Minibinder design against ladderlectin-like isoform X1 from Chanos chanos

Target sequence: MAIFTWFLCFCFALGVKTGGSAAACDEGWDQHESKCYKFIANPVTWSDAELSCLNSGGNLASVHTFEEYTFLQKIVQATAGKMAEAWIGAQDATQENVWLWSDGSRFDYTYWAPRQPDNAGGIEDCVQMNAQATHQWNDLPCSRELPYLCEKDL

Starting binder, 66 residues: QIFSNSSASRQAKYVFLLIHLANKSKGGSARSRRRRIREEFRKFQNASPEEKERLLEELEEEYRRQ

Predicted complex (target, then binder):
Amino acid sequence: MAIFTWFLCFCFALGVKTGGSAAACDEGWDQHESKCYKFIANPVTWSDAELSCLNSGGNLASVHTFEEYTFLQKIVQATAGKMAEAWIGAQDATQENVWLWSDGSRFDYTYWAPRQPDNAGGIEDCVQMNAQATHQWNDLPCSRELPYLCEKDL
Amino acid sequence: QIFSNSSASRQAKYVFLLIHLANKSKGGSARSRRRRIREEFRKFQNASPEEKERLLEELEEEYRRQ
Repeated sequence: MAIFTWFLCFCFALGVKTGGSAAACDEGWDQHESKCYKFIANPVTWSDAELSCLNSGGNLASVHTFEEYTFLQKIVQATAGKMAEAWIGAQDATQENVWLWSDGSRFDYTYWAPRQPDNAGGIEDCVQMNAQATHQWNDLPCSRELPYLCEKDL
Repeated sequence: QIFSNSSASRQAKYVFLLIHLANKSKGGSARSRRRRIREEFRKFQNASPEEKERLLEELEEEYRRQ
């Protein structure tokens, strides 16, 4: 007579979920097309913001269309209750007037505020969103501390 | 960790490290740090793939010493 003394490995938790759904962003991230975005209200320097986004598996947000930009503004408004100034992923510290996204994507769209970029002071060249009354782009010293937007792939 | 095999991803990481280490530097003026960033970036752009990897590794090592 054999006695079964073995663990029942119930793989019920490994079963297929009821109802299929499309891939979704992590909790706290907002989806637009194939990307996820998150606004972080804690002000930090541009490079500390990029580091924080890297640690979340992404980068500071790049912007390639007006629709992407207005989506970022909606996230900021919803989270902060206002059109808060925030870092996005562009800089020209490496070469004057050569703008690069921190995610390595092409710099193929701009939304500069009036008379910007002006490279005021000639010190650091990082880009904020929601500048001026127009809520457009401005260049600032990268050492300034701002809230920021992260992006990552779905 | 934050490595990728693409050329654009290597450049993006190098750029981040240059700016980050410059922001943490205590010596020199903001303008001298900016000039150094530009010199190092140009060196990276002109380097062979093998030298690009070596330059990146050197910057990562400096970052880890922070």

The site on the ladderlectin-like protein has two sides. One is a helical stretch, W46 to N55, where leucines lie among polar and acidic residues. The other is mostly loop, including Q91 to E96, G121 to I123 and S143, with D125 on a strand. Binder helix 1 covers the helical stretch and reaches Q91, A93 and T94, while helix 2 faces the loops and D125.

All structures here are models, and every effect on binding is a computed estimate that has not been tested experimentally. Each mutant carries one edit to the current lead, which at first is the starting binder.

1. Binding-wise, the R38A mutant is predicted to be severely impaired. Binder R38, on helix 2, lies against target T94 and E96, forms salt bridges with E96 and D125, and hydrogen-bonds to the backbone of D92 and A93. Alanine has neither the reach nor the charge for this, and the mutant cannot be placed reliably on the target. The arginine probably anchors helix 2 to the acidic patch.

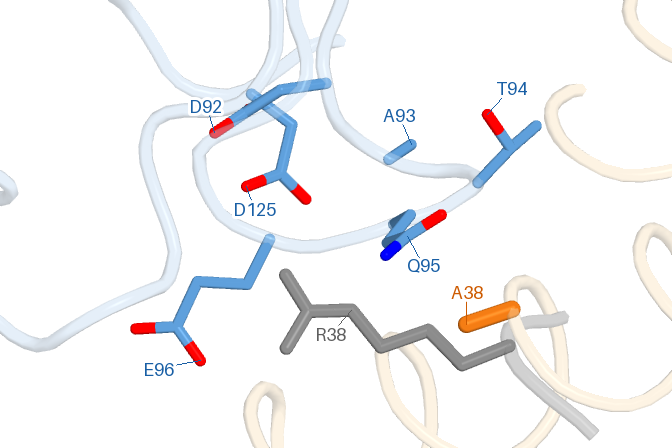
R38A with target D92 to E96 and D125, showing the old side chain in gray, the new one in orange and target residues in blue. In every panel, a dashed line is a polar contact in that particular model; the text follows the consensus of the predictions, so the two can differ.

2. As far as binding the target goes, I19D is expected to be highly detrimental. Binder I19, on helix 1, nestles against target W46, Q91 and A93. With aspartate there, the model finds no dependable binding position. A likely reason is that a charged group gives up the nonpolar fit and is costly to shield from water beside a tryptophan ring.

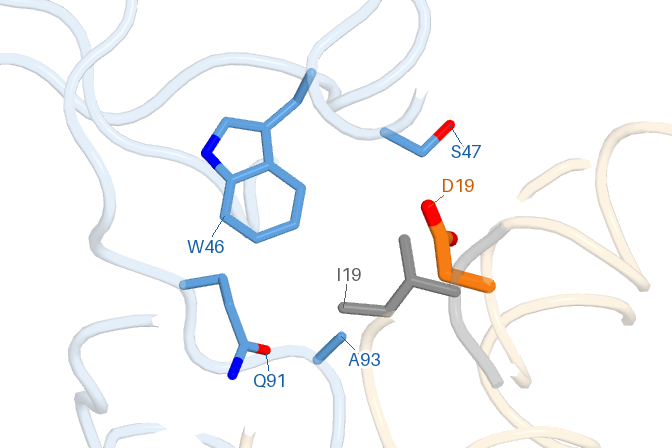
I19D with target W46, S47, Q91 and A93.

3. The R38F mutant, built from the current lead, is predicted to be by far the weaker binder. Phenylalanine keeps much of the bulk of arginine, but cannot pair with target E96 and D125 or donate hydrogen bonds to the loop backbone. Its placement on the target is uncertain, which suggests that size alone is not enough here.

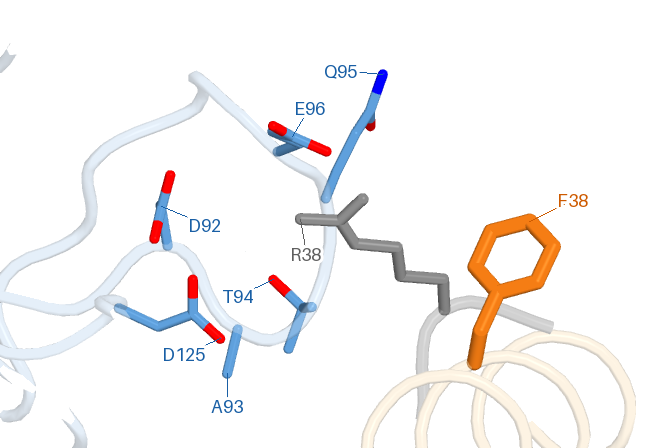
R38F with target D92 to E96 and D125.

4. Modelled binding is essentially unchanged in the A30G mutant. Binder A30, on helix 2, rests against target I123, and glycine only grazes that residue. The methyl group appears to contribute little, and the current lead stays.

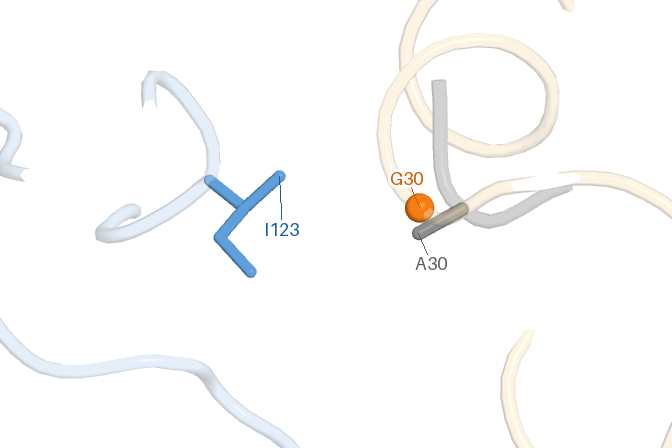
A30G with target I123.

5. For predicted binding, F16Y is about neutral. Binder F16, on helix 1, spreads across target S47, E50, L51 and L54, and tyrosine covers the same residues. Elsewhere, binder H20 loses its close fit against S47, N23 its hydrogen bond to S47, and R31 its hydrogen bond to the G121 backbone. The site seems to accept either ring despite these losses, but the edit is not kept.

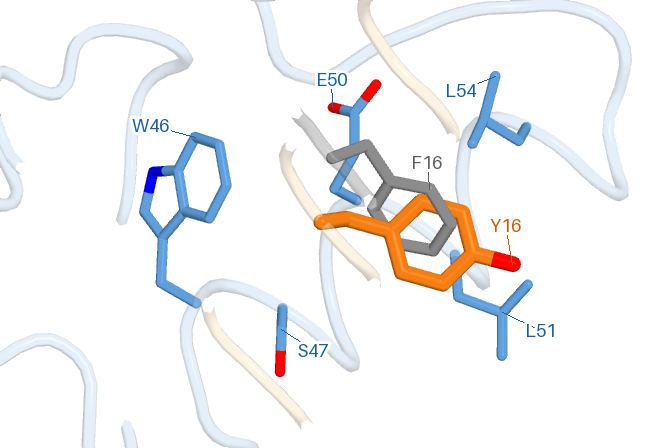
F16Y with target W46, S47, E50, L51 and L54.

6. The I37G mutant is computed to bind more weakly than the current lead. Binder I37, on helix 2, leans on target T94, and without its side chain the complex has no well-defined arrangement. Glycine removes nonpolar surface and also tends to loosen helices, here right next to binder R38. Either effect could be responsible.

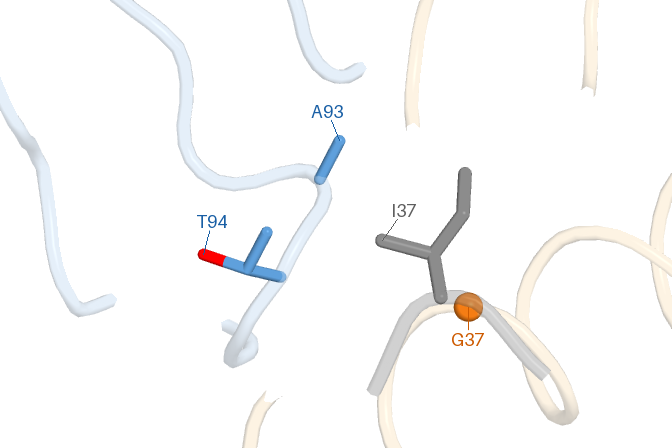
I37G with target A93 and T94.

7. Binding-wise, the Q45M mutant is predicted to be about unchanged. Binder Q45, on helix 2, only brushes target Q95, and methionine makes no lasting contact with the target. So marginal a contact appears dispensable, and the current lead stays.

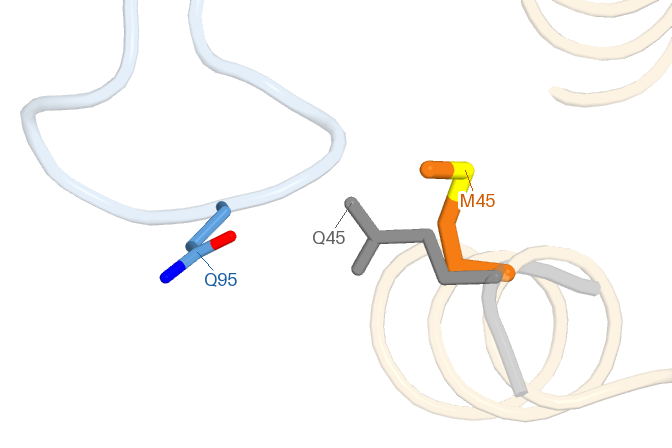
Q45M with target Q95.

8. As far as binding the target goes, Y63L is predicted to be very detrimental. Binder Y63, on helix 3, has only a glancing contact with target L51, yet the leucine mutant cannot be positioned with confidence. That contact does not explain so large a loss. The tyrosine may support the binder's own fold, though this is conjecture.

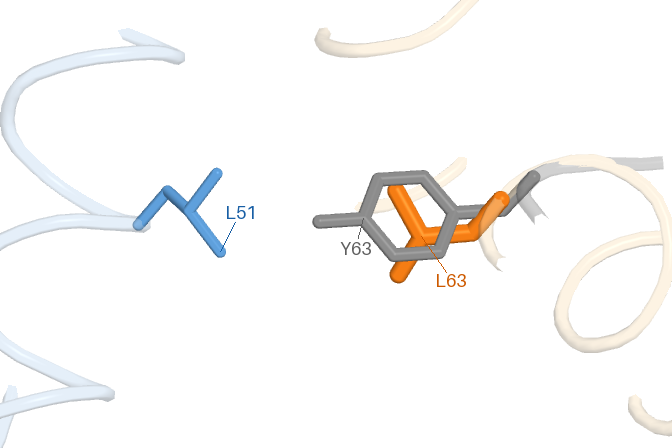
Y63L with target L51.

9. The A30V mutant is expected to be neither appreciably stronger nor weaker than the current lead. Valine sits against target I123 as alanine does, and binder R34 now meets I123 too. Together with A30G, this suggests that a little more or less nonpolar bulk at position 30 hardly matters. Alanine stays in place.

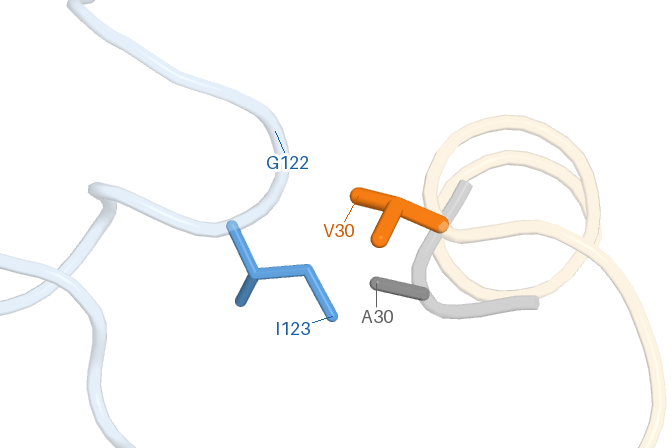
A30V with target G122 and I123.

10. Predicted binding is impaired in the Q45L mutant. The faint contact of binder Q45 with target Q95 disappears, and leucine finds no steady partner on the target. Methionine loses the same contact without a clear penalty, so the contacts do not account for the difference.

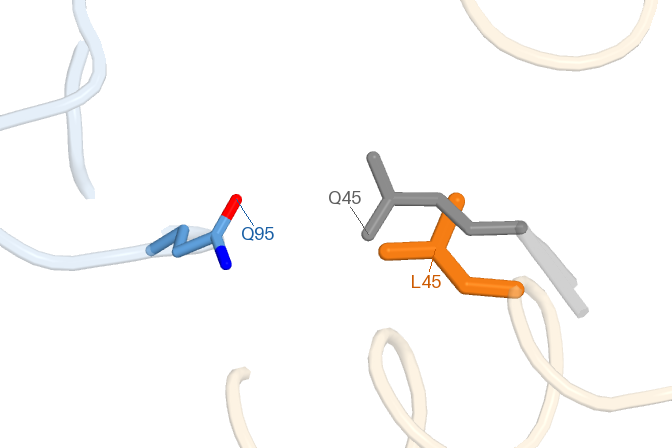
Q45L with target Q95.

11. For modelled binding, N23E is beneficial. Binder N23, on helix 1, hydrogen-bonds to target S47. The longer glutamate keeps that bond, adds one to T45 and lies against the threonine, while binder R34 gains a contact with I123. A carboxylate is a good acceptor for serine and threonine hydroxyls, which plausibly outweighs the like charge of nearby target D48. The R34 contact is a less likely cause, since it also appears in A30V without benefit. This mutant becomes the current lead.

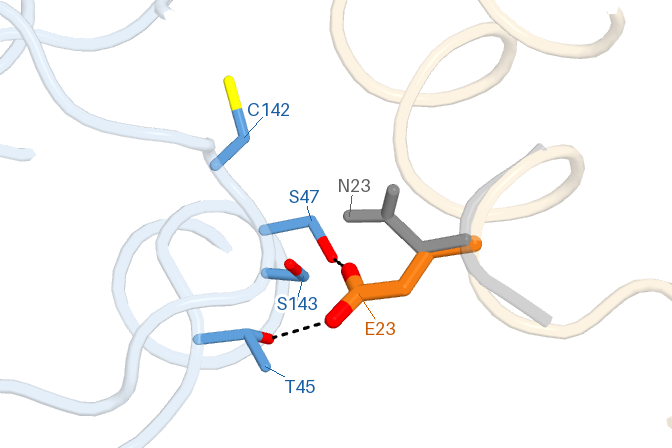
N23E with target T45, S47, C142 and S143.

12. The R38D mutant, built from the lead that now carries E23, is predicted to be much the weaker binder. Aspartate only skims target A93 and T94, and the arginine's salt bridges and backbone hydrogen bonds are gone. On helix 1, binder E23 leaves T45 and meets S143, and K24 loses its salt bridge with D48. A negative charge is presumably unwelcome near E96 and D125, and the disturbance reaches across the interface.

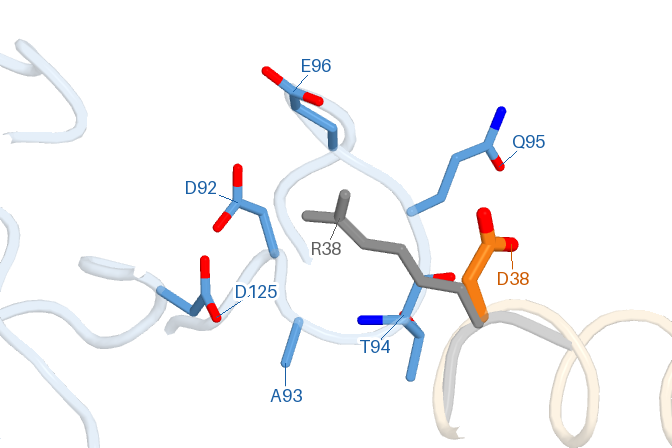
R38D with target D92 to E96 and D125.

13. Binding-wise, the R38Y mutant is expected to be heavily impaired. Tyrosine settles against target Q95 and reproduces none of the arginine's contacts, while binder E23 no longer fits closely against T45. Small, acidic and aromatic replacements all fare badly, which points to a need for a long, positively charged hydrogen-bond donor at position 38.

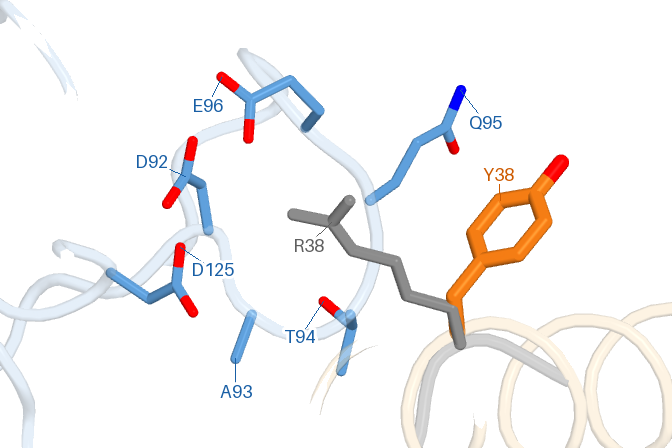
R38Y with target D92 to E96 and D125.

14. As far as binding the target goes, K24P is computed to be detrimental. Binder K24, on helix 1, forms a salt bridge with target D48, whereas proline lies against S143. On helix 2, R34 loses its salt bridge with E96 and R38 its hydrogen bond to the D92 backbone. Proline removes the charge and tends to distort helices, so a shift of the binder may matter as much as the missing lysine.

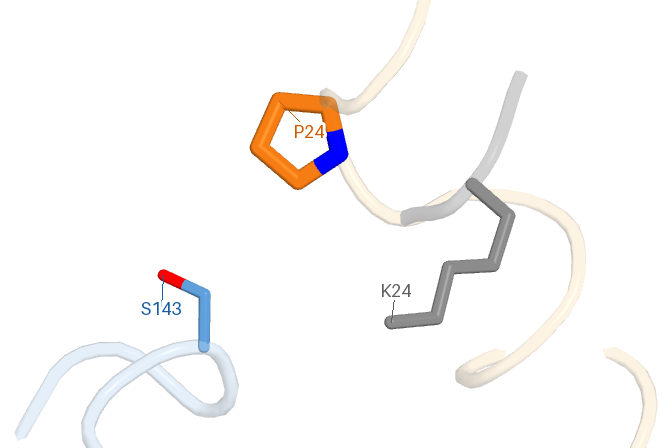
K24P with target S143, with the old binder superimposed on the new pose.

15. The F41L mutant is predicted to bind far more weakly than the current lead. Binder F41, on helix 2, presses against target T94, as do binder V15, I37 and R38. With leucine, no trustworthy binding arrangement emerges. Leucine is also hydrophobic, so the broad, flat shape of the ring is probably what counts.

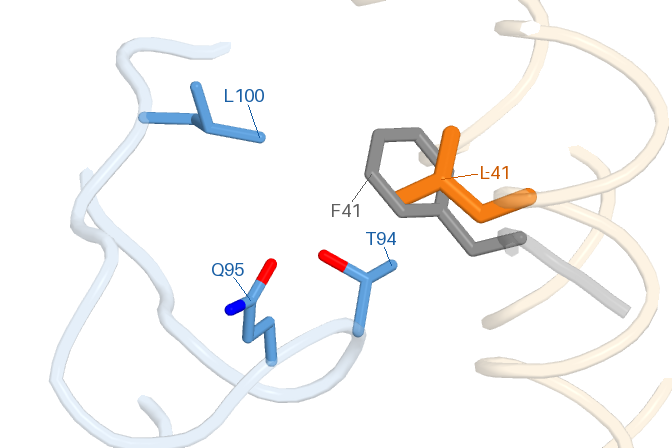
F41L with target T94, Q95 and L100.

16. Modelled binding is greatly impaired in the F16K mutant. Lysine lies along target E50, forms a salt bridge with it and hydrogen-bonds to the S102 backbone, but gives up the ring's contacts with S47, L51 and L54. Binder Y63 moves against L51, and E23 loses its close fit to T45. The new polar contacts apparently cannot replace the cover that phenylalanine or tyrosine gives the two leucines.

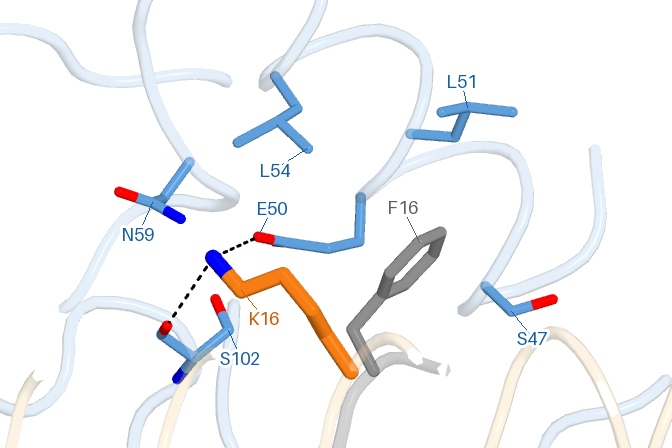
F16K with target S47, E50, L51, L54, N59 and S102.

17. For predicted binding, R34F is detrimental. Binder R34, on helix 2, forms salt bridges with target E96 and D125, hydrogen-bonds to the G122 backbone and lies against I123 and D125. Phenylalanine trades all this for a contact with A93. Binder R31 and R38 also lose their hydrogen bonds to the backbone of G121 and D92, respectively. The acidic patch seems to favor a positive charge here too.

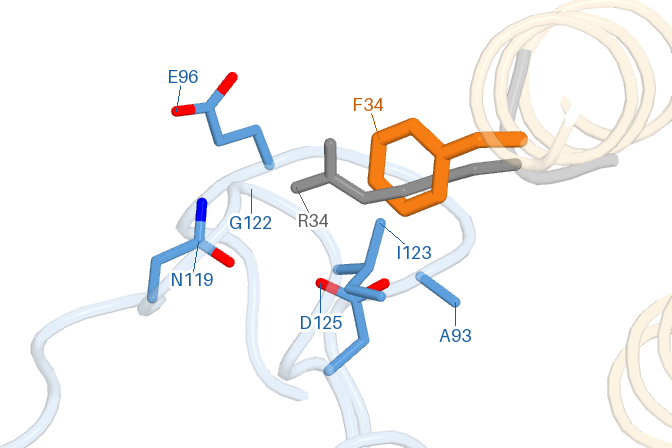
R34F with target A93, E96, N119, G122, I123 and D125.

18. The A30E mutant, built from the current lead, is predicted to be the stronger binder. Glutamate keeps the alanine's contact with target I123 and extends to form a hydrogen bond with S143. Glycine and valine, tried before N23E, make little difference, so the gain likely comes from a polar tip that can reach the serine. This mutant becomes the current lead, carrying both E23 and E30.

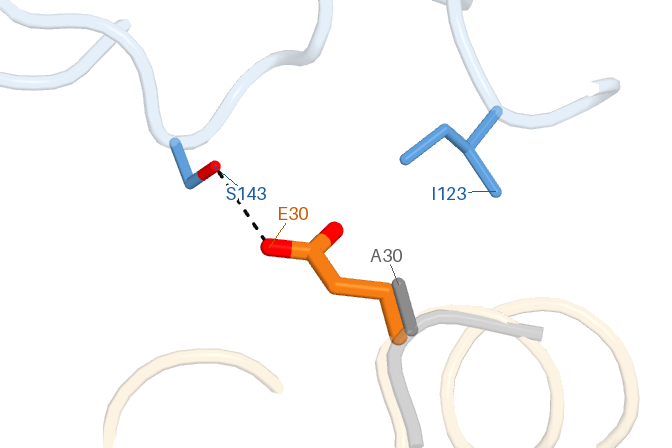
A30E with target I123 and S143.

19. Binding-wise, the F41Y mutant is expected to be about unchanged. Tyrosine rests on target T94 as binder F41 does, and its hydroxyl adds no new contact. Set beside F41L, this supports a preference for an aromatic ring. The current lead keeps phenylalanine.

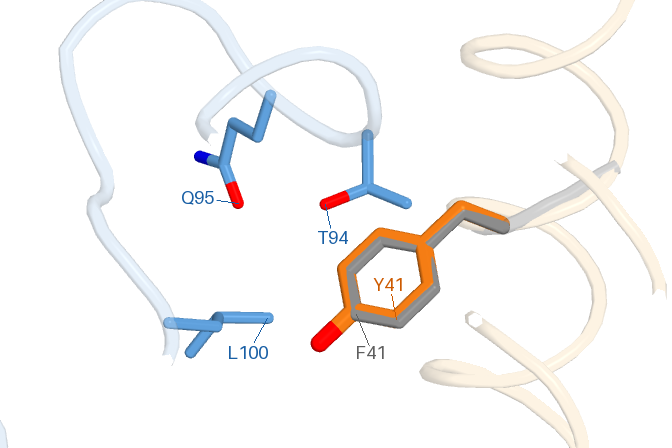
F41Y with target T94, Q95 and L100.

The best design overall is the starting binder with N23E and A30E. It is predicted to bind far better than the start, and its interface is modelled with confidence.

Final sequence: QIFSNSSASRQAKYVFLLIHLAEKSKGGSERSRRRRIREEFRKFQNASPEEKERLLEELEEEYRRQ

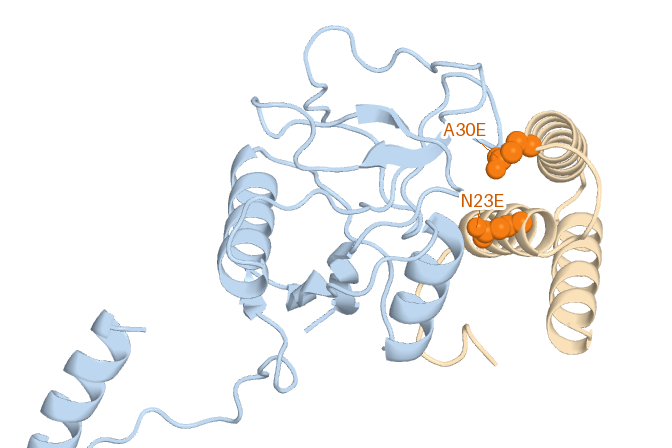
The final complex, with the target in pale blue, the binder in pale orange and the side chains that differ from the start as orange spheres.

Against this target, the predictions favor arginines at binder positions 38 and 34, facing target E96 and D125 and the nearby loop backbone. They also favor a nonpolar center: phenylalanine or tyrosine at binder 16 over target L51 and L54, isoleucine at 19 against W46, and isoleucine at 37 with an aromatic ring at 41 against T94.

The predicted gains come from glutamates that reach target hydroxyls, with binder E23 bonding to T45 and S47, and E30 to S143. The models also favor keeping binder K24 opposite target D48, and keeping Y63 despite its minimal contact. Binder V15, H20 and R31 take part in the interface but are not varied here.

The predictions argue against replacing R34 or R38 with uncharged or acidic residues, putting a charge at 16 or 19, or removing the ring at 41, even where the replacement makes new contacts. They also disfavor proline at 24, glycine at 37 and, for reasons the contacts leave open, leucine at 45 or 63.